# Substitutions in a helical minibinder against the SurA PpiC domain

This site on the PpiC domain of the chaperone SurA from Pseudoalteromonas atlantica poses a problem of mixed chemistry. Exposed valine, isoleucine, proline and leucine side chains lie among charged residues and backbone groups that can hydrogen-bond to water. A binder has to cover the nonpolar surface without leaving these polar groups unsatisfied.

Target sequence: VAELKSRHILIKPSVILSDEKAEKMLTEFRKELLAGEADFAELAKEHSADPGSALRGGDLGWADPNVYVPAFRDTLQSLEVGEISQPVRSTHGWHLMQLMD

Starting minibinder, 80 residues: MTDGERARERAELLRGLDEFRQQKAQLQRLMAEVIRHFAGIKGPSLRDRARDVETKSTYRKKMAKADADMAEVRRLIAGL

Computed backbone of the complex, before any changes:
Amino acid sequence: VAELKSRHILIKPSVILSDEKAEKMLTEFRKELLAGEADFAELAKEHSADPGSALRGGDLGWADPNVYVPAFRDTLQSLEVGEISQPVRSTHGWHLMQLMD
Amino acid sequence: MTDGERARERAELLRGLDEFRQQKAQLQRLMAEVIRHFAGIKGPSLRDRARDVETKSTYRKKMAKADADMAEVRRLIAGL
Repeated sequence: VAELKSRHILIKPSVILSDEKAEKMLTEFRKELLAGEADFAELAKEHSADPGSALRGGDLGWADPNVYVPAFRDTLQSLEVGEISQPVRSTHGWHLMQLMD
Repeated sequence: MTDGERARERAELLRGLDEFRQQKAQLQRLMAEVIRHFAGIKGPSLRDRARDVETKSTYRKKMAKADADMAEVRRLIAGL
């Protein structure tokens, strides 16, 4: 099984954070990251709602992509190494992903 | 706003409040694991101590955010 090393930032919509605003937050993060104006790990620590990875800078480690929900898996498999995805919606919320290796 | 619309909005806000409570409970469980982990380190290095401080600070900030979000939801409920 081919494993992929990845990291992500999860923004979870709630009764006080709209779906649209959650997506917009990640769009802005992506813009800053591509401009070299932000650090992915620091954004994940500060903003990610995924408690399992946020403290590790969003790091998900090496994993078989089939353990992830389909939207995340399919996006991750479409990325080039180093590429930061567009915001992607899953049942968990909105994700910004980066393929590390 | 009609009584029916108000009742539906209240129900939605109450479900949101419960979701924040569950989020906070998960953070509390994870922080408890971090505390047990560091209590088990014999002769912790400076890096170990710095990591402990940063980790606990991060969890405390996330729990405070959940508390603030819950307070906002309660304020919205009170305004119905």

All structures and binding effects described here are predicted by computation, not measured at the bench. Each candidate is made from the running best and compared with it, and every substitution is in the binder.

## F20Y and V73W

Binder Phe20, in helix 1, rests against target Ser14 and Ile16, while Val73, in helix 2, grazes target Val15 and Ile16. Enlarging both gives a far poorer predicted binder. No reliable pose emerges; crowding of the target loop is plausible, but neither substitution can be blamed alone.

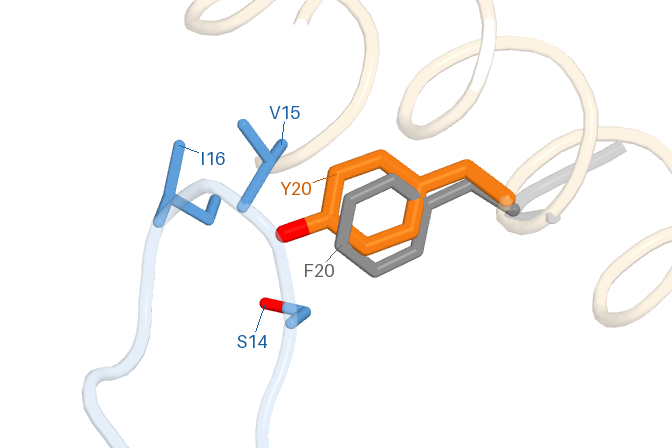
F20Y is overlaid on the earlier design's pose, with the old side chain in gray, the new one in orange and target Ser14, Val15 and Ile16 in blue. Each close-up shows one of several predicted models, with close polar atoms joined by dashes; some don't hold up in repeat predictions, and the text doesn't count them.

## L27V and E72Y

Leu27 in helix 1 makes marginal contact with target Pro51, and Glu72 in helix 2 lies against target Ile16. The pair is predicted to be neutral and is not kept. Val27 has no persistent contact, while Tyr72 still meets Ile16, so the ring may merely replace the packing that glutamate supplies.

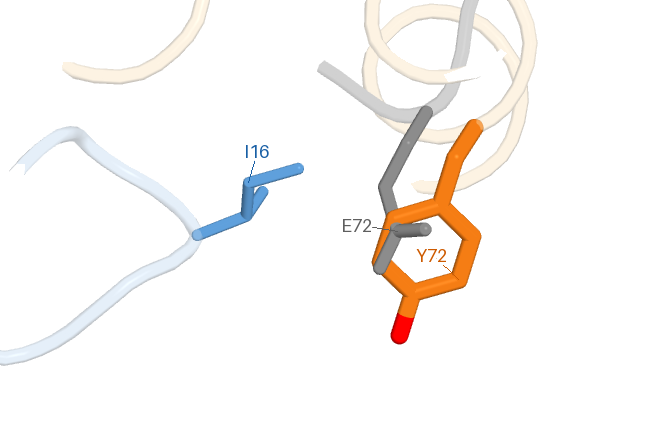
E72Y is shown beside target Ile16.

## D69I and V73F

In helix 2, Asp69 contacts target Ile16, and Val73 just reaches target Val15 and Ile16. These substitutions are predicted to destabilize the complex severely. The binder cannot be placed with confidence, which suggests that added nonpolar bulk does not necessarily fit this nonpolar loop.

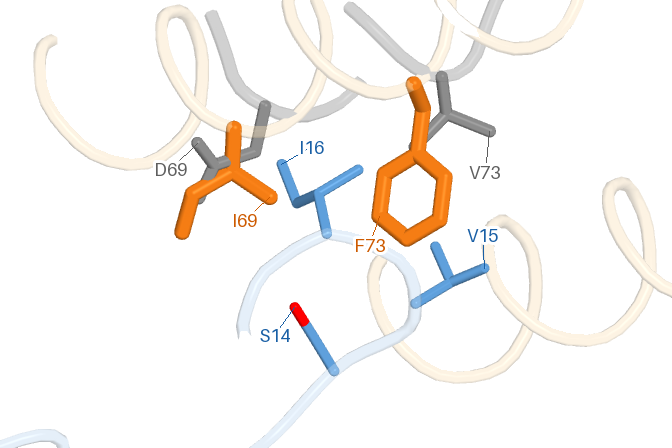
D69I and V73F are overlaid on the earlier pose near target Ser14, Val15 and Ile16.

## L13Y and K62W

Leu13 in helix 1 covers target Val15, and Lys62 in helix 2 hydrogen-bonds to the backbone of target Lys45 and Ser48. The candidate comes out level in the prediction and is set aside. Tyr13 still covers Val15. Trp62 retains the bond to Lys45 and lies against target Pro51, Ala54 and Leu55, where new packing may offset the lost bond to Ser48.

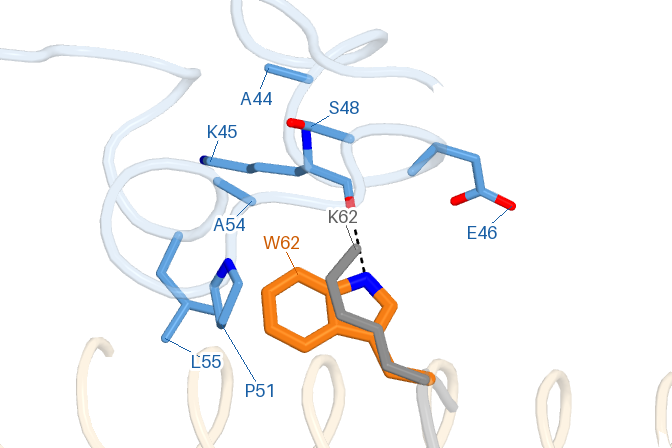
K62W is shown with target residues including Lys45, Ser48, Pro51, Ala54 and Leu55.

## G16M

Gly16 in helix 1 only brushes target Val15. Methionine here is predicted to be strongly deleterious, and no dependable pose results. The absence of a side chain probably lets the helix approach the target loop, leaving no room for methionine.

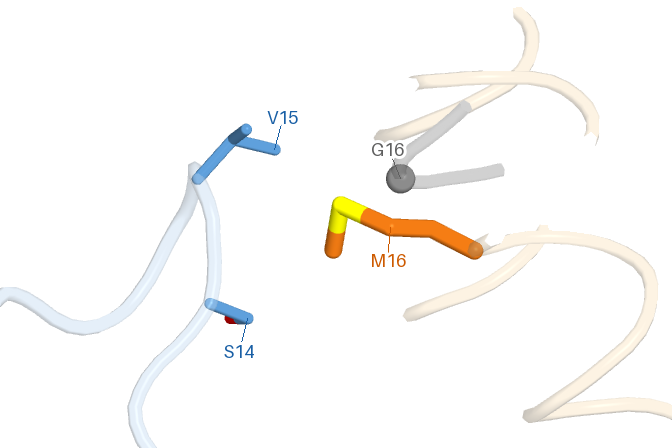
G16M is shown near target Ser14 and Val15.

## F20W and E72K

Binder Phe20 and Glu72 both touch target Ile16, and Phe20 also meets target Ser14. This candidate falls far behind in the prediction. With its placement uncertain, the effect of the larger ring cannot be separated from that of the charge reversal.

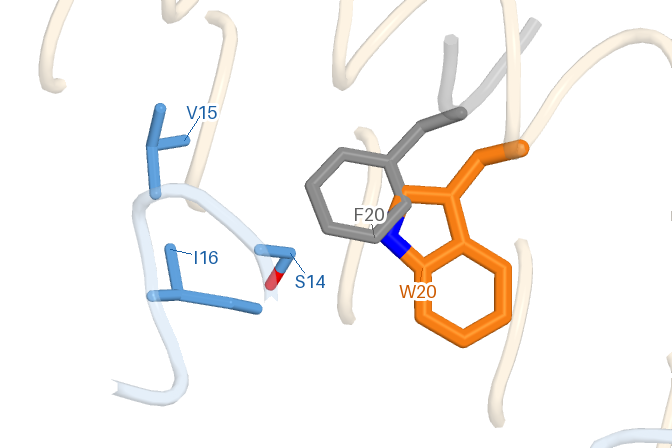
F20W is shown with target Ser14, Val15 and Ile16.

## F20W and K62Y

Tryptophan again replaces Phe20 beside target Ser14 and Ile16, while tyrosine replaces the lysine bonded to the backbone of target Lys45 and Ser48. The combination is predicted to impair binding greatly, with no trustworthy pose. Because this candidate shares F20W with the preceding one, suspicion falls on the bulky indole ring.

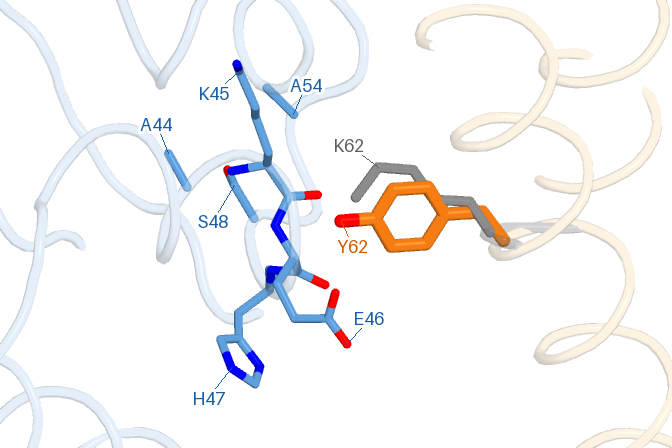
K62Y is overlaid on the earlier pose near target Ala44 through Ser48 and Ala54.

## L13K and F20D

Binder Leu13 and Phe20 together cover target Ser14, Val15 and Ile16. Making both charged yields a much poorer predicted binder, whose position is unresolved. A likely reason is the cost of stripping water from charges next to nonpolar side chains.

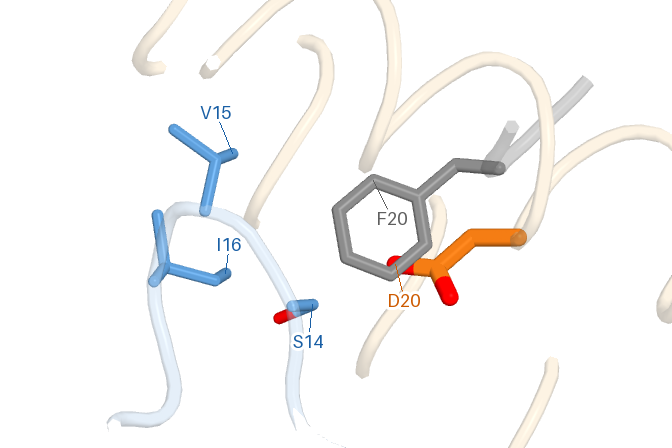
F20D is overlaid on the earlier pose beside target Ser14, Val15 and Ile16.

## D69E

Binder Asp69, which abuts target Ile16, is lengthened by one methylene group. The substitution is predicted to be deleterious, so the starting design remains the running best. No reliable pose is available, but since the charge is unchanged, side-chain length or shape probably matters here.

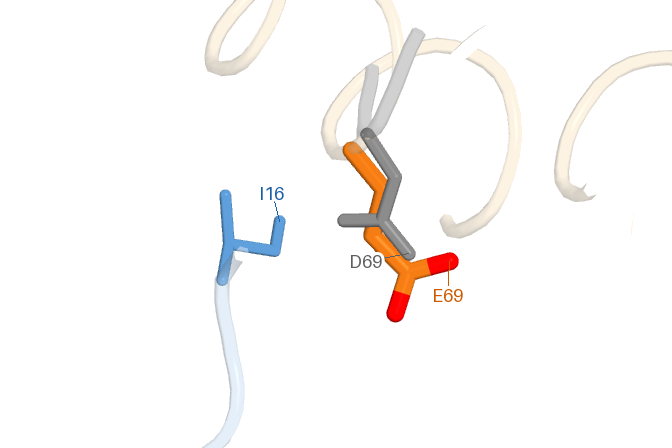
D69E is shown next to target Ile16.

## T58I

Thr58 in helix 2 sits against target Leu55. Isoleucine is predicted to improve binding, and this candidate becomes the running best. Ile58 keeps the Leu55 contact and also reaches target Lys45. It preserves threonine's branched shape while trading the hydroxyl for hydrocarbon, which likely suits both leucine and the aliphatic stem of lysine.

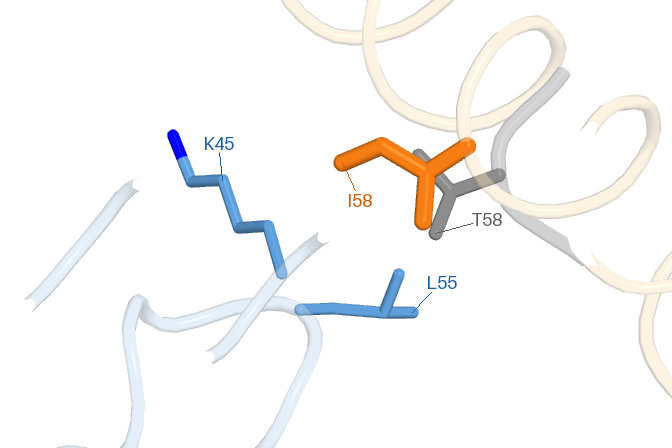
T58I is shown with target Lys45 and Leu55.

## Q23D and T55K

Gln23 in helix 1 has no lasting contact with the target, and Thr55 in helix 2 only skims target Leu55. The candidate comes out far ahead in the prediction, and both substitutions are carried forward.

Asp23 forms a salt bridge with target Lys12, and binder Lys55 lies against target Leu55, presumably through its methylene groups. Binder Leu27 and Tyr59 now pack against target Pro51, and Tyr59 also hydrogen-bonds to its backbone. The helices may sit more snugly on this patch, although neither substitution can be credited separately.

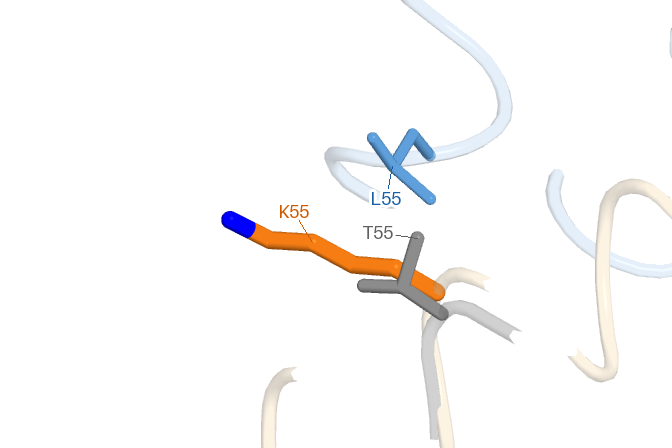
T55K is shown beside target Leu55.

## Y59L and K62A

Tyr59 in helix 2 touches target Pro51 and Leu55 and bonds to the Pro51 backbone, while Lys62 bonds to the backbone of target Lys45 and Ser48. Shortening both leaves predicted binding about the same, and the running best is unchanged. Leu59 keeps only the Leu55 contact, and Ala62 has no stable partner. Either these hydrogen bonds offer little over bonds to water, or the two substitutions offset each other.

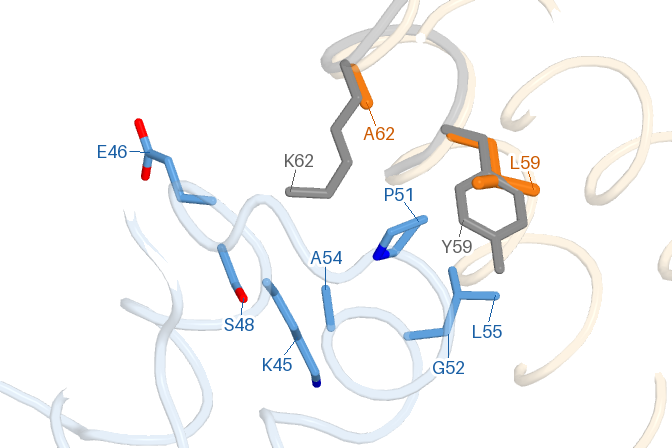
Y59L and K62A are shown with target residues including Lys45, Ser48, Pro51 and Leu55.

## D23V and Y59L

Binder Asp23 pairs with target Lys12, and Tyr59 engages target Pro51 and Leu55. Replacing both is predicted to stabilize the complex, making this candidate the running best.

Val23 makes no steady contact, and Leu59 touches only Leu55, but binder Gln26 now meets target Pro51 and binder Leu30 extends to target Leu55. Closer packing by helix 1 may outweigh the lost polar interactions. The salt bridge is evidently dispensable in this setting, though the share of each substitution is unknown.

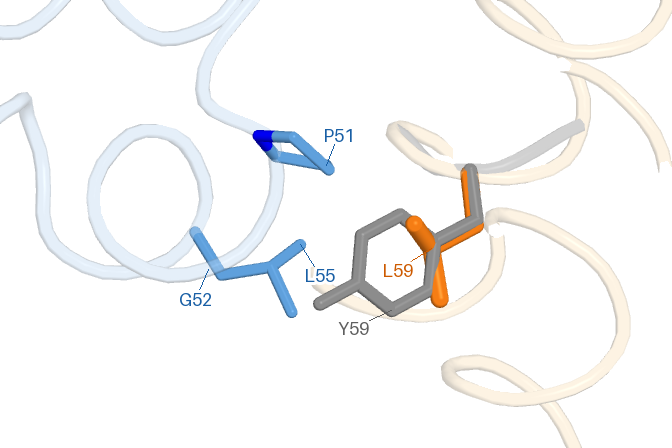
Y59L is shown with target Pro51, Gly52 and Leu55.

## F20L and D69L

Binder Phe20 contacts target Ser14 and Ile16, and Asp69 also adjoins Ile16. With leucine at both positions, the candidate is a far poorer predicted binder. Leu69 still touches Ile16, but Leu20 loses its hold on the loop and binder Glu72 no longer packs against Ile16. Leucine may lack the reach and flat face of the phenyl ring.

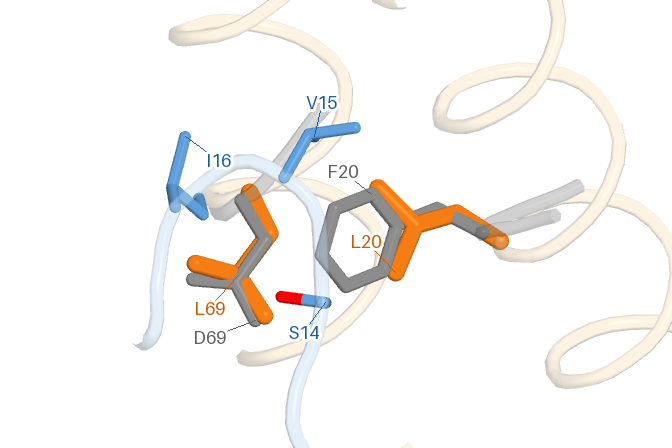
F20L and D69L are shown near target Ser14, Val15 and Ile16.

## L30M and L76V

Leu30 in helix 1 spans target Pro51 and Leu55, while Leu76 in helix 2 lightly touches target Ile16. The pair is predicted to impair binding. Met30 keeps both partners, but Val76 has no consistent contact and binder Gln26 loses Pro51. Packing may loosen at either end of the interface.

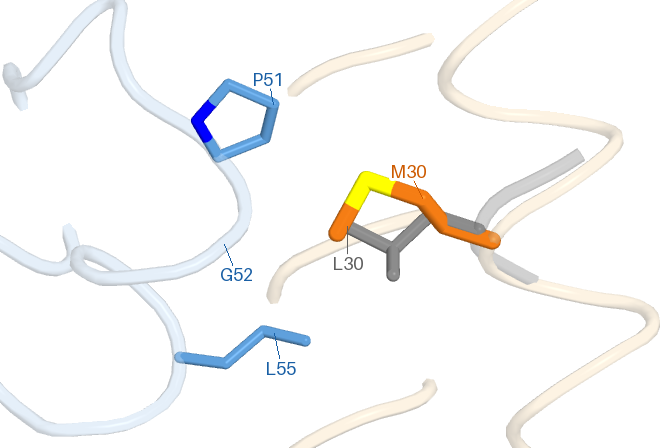
L30M is shown with target Pro51, Gly52 and Leu55.

## F20T

Binder Phe20, lying against target Ser14 and Ile16, is replaced on its own. Threonine is predicted to destabilize the complex. The small polar side chain makes no sustained contact, which supports a direct contribution from the phenyl ring.

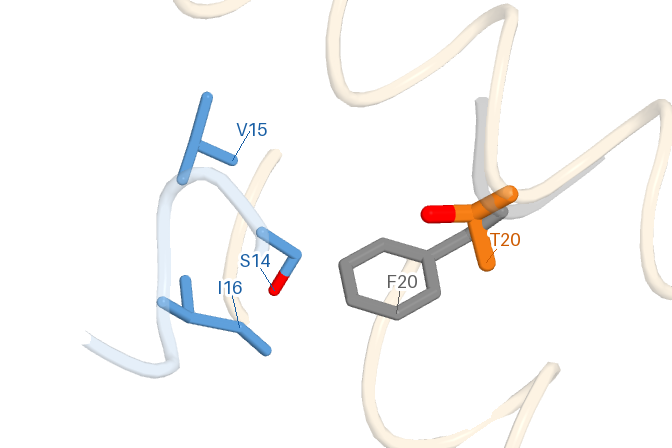
F20T is shown beside target Ser14, Val15 and Ile16.

## E12W and K62Y

Glu12 in helix 1 scarcely reaches target Val15, and Lys62 bonds to the backbone of target Lys45 and Ser48. This candidate comes out behind in the prediction. Trp12 covers Val15, while Tyr62 bonds to the backbone of target Ala44, Lys45 and Ser48 and packs against Lys45, Glu46, Ser48 and Pro51. These added contacts do not explain the result, although binder Val73 loses the packing against target Ile16 that it has in the running best.

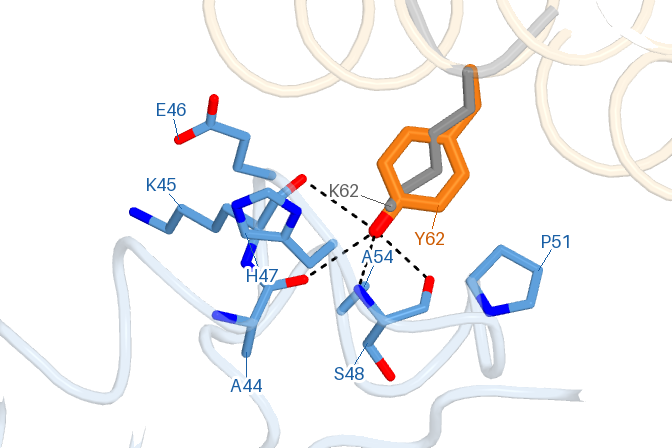
K62Y is shown with target Ala44 through Ser48, Pro51 and Ala54.

## The design with Q23V, T55K, T58I and Y59L

The best design overall comes from the D23V and Y59L candidate and retains T55K and T58I. It is a far better predicted binder than the start.

Final sequence: MTDGERARERAELLRGLDEFRQVKAQLQRLMAEVIRHFAGIKGPSLRDRARDVEKKSILRKKMAKADADMAEVRRLIAGL

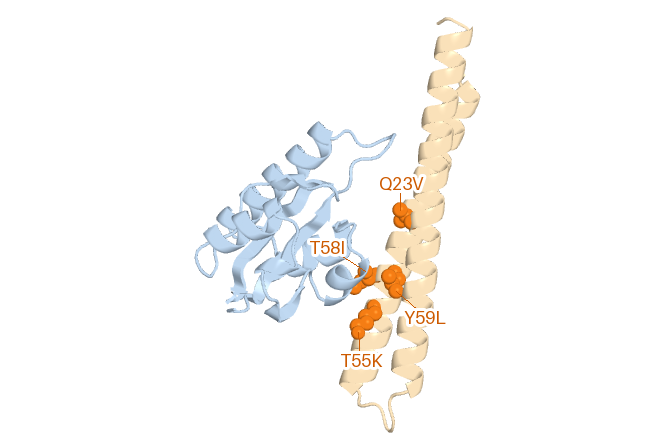
The final complex is shown with the target in pale blue, the binder in pale orange and the side chains that differ from the start as orange spheres.

At the target loop from Ser14 to Ile16, the predictions favor a close steric fit: phenylalanine at binder position 20, glycine at 16 and aspartate at 69, supported by Leu13, Glu72 and Val73. Every candidate that replaces Phe20, Gly16 or Asp69, or puts an aromatic ring at 73, fares worse, although most of these carry a second substitution.

Around target Pro51 and Leu55, the predictions favor aliphatic packing from binder Leu27, Leu30, Ile58 and Leu59, together with the long side chains of Gln26 and Lys55. Only the benefit of Ile58 is shown in isolation. Binder Glu54 forms a salt bridge with target Lys45 but also lies near the like-charged target Glu42, and its contribution is untested. Binder Lys62 supplies backbone hydrogen bonds that appear replaceable in some combinations.

Overall, the predictions favor extending hydrocarbon contact around target Leu55, while avoiding added bulk, new charges or loss of the phenyl ring where the binder lies closest to target Val15 and Ile16.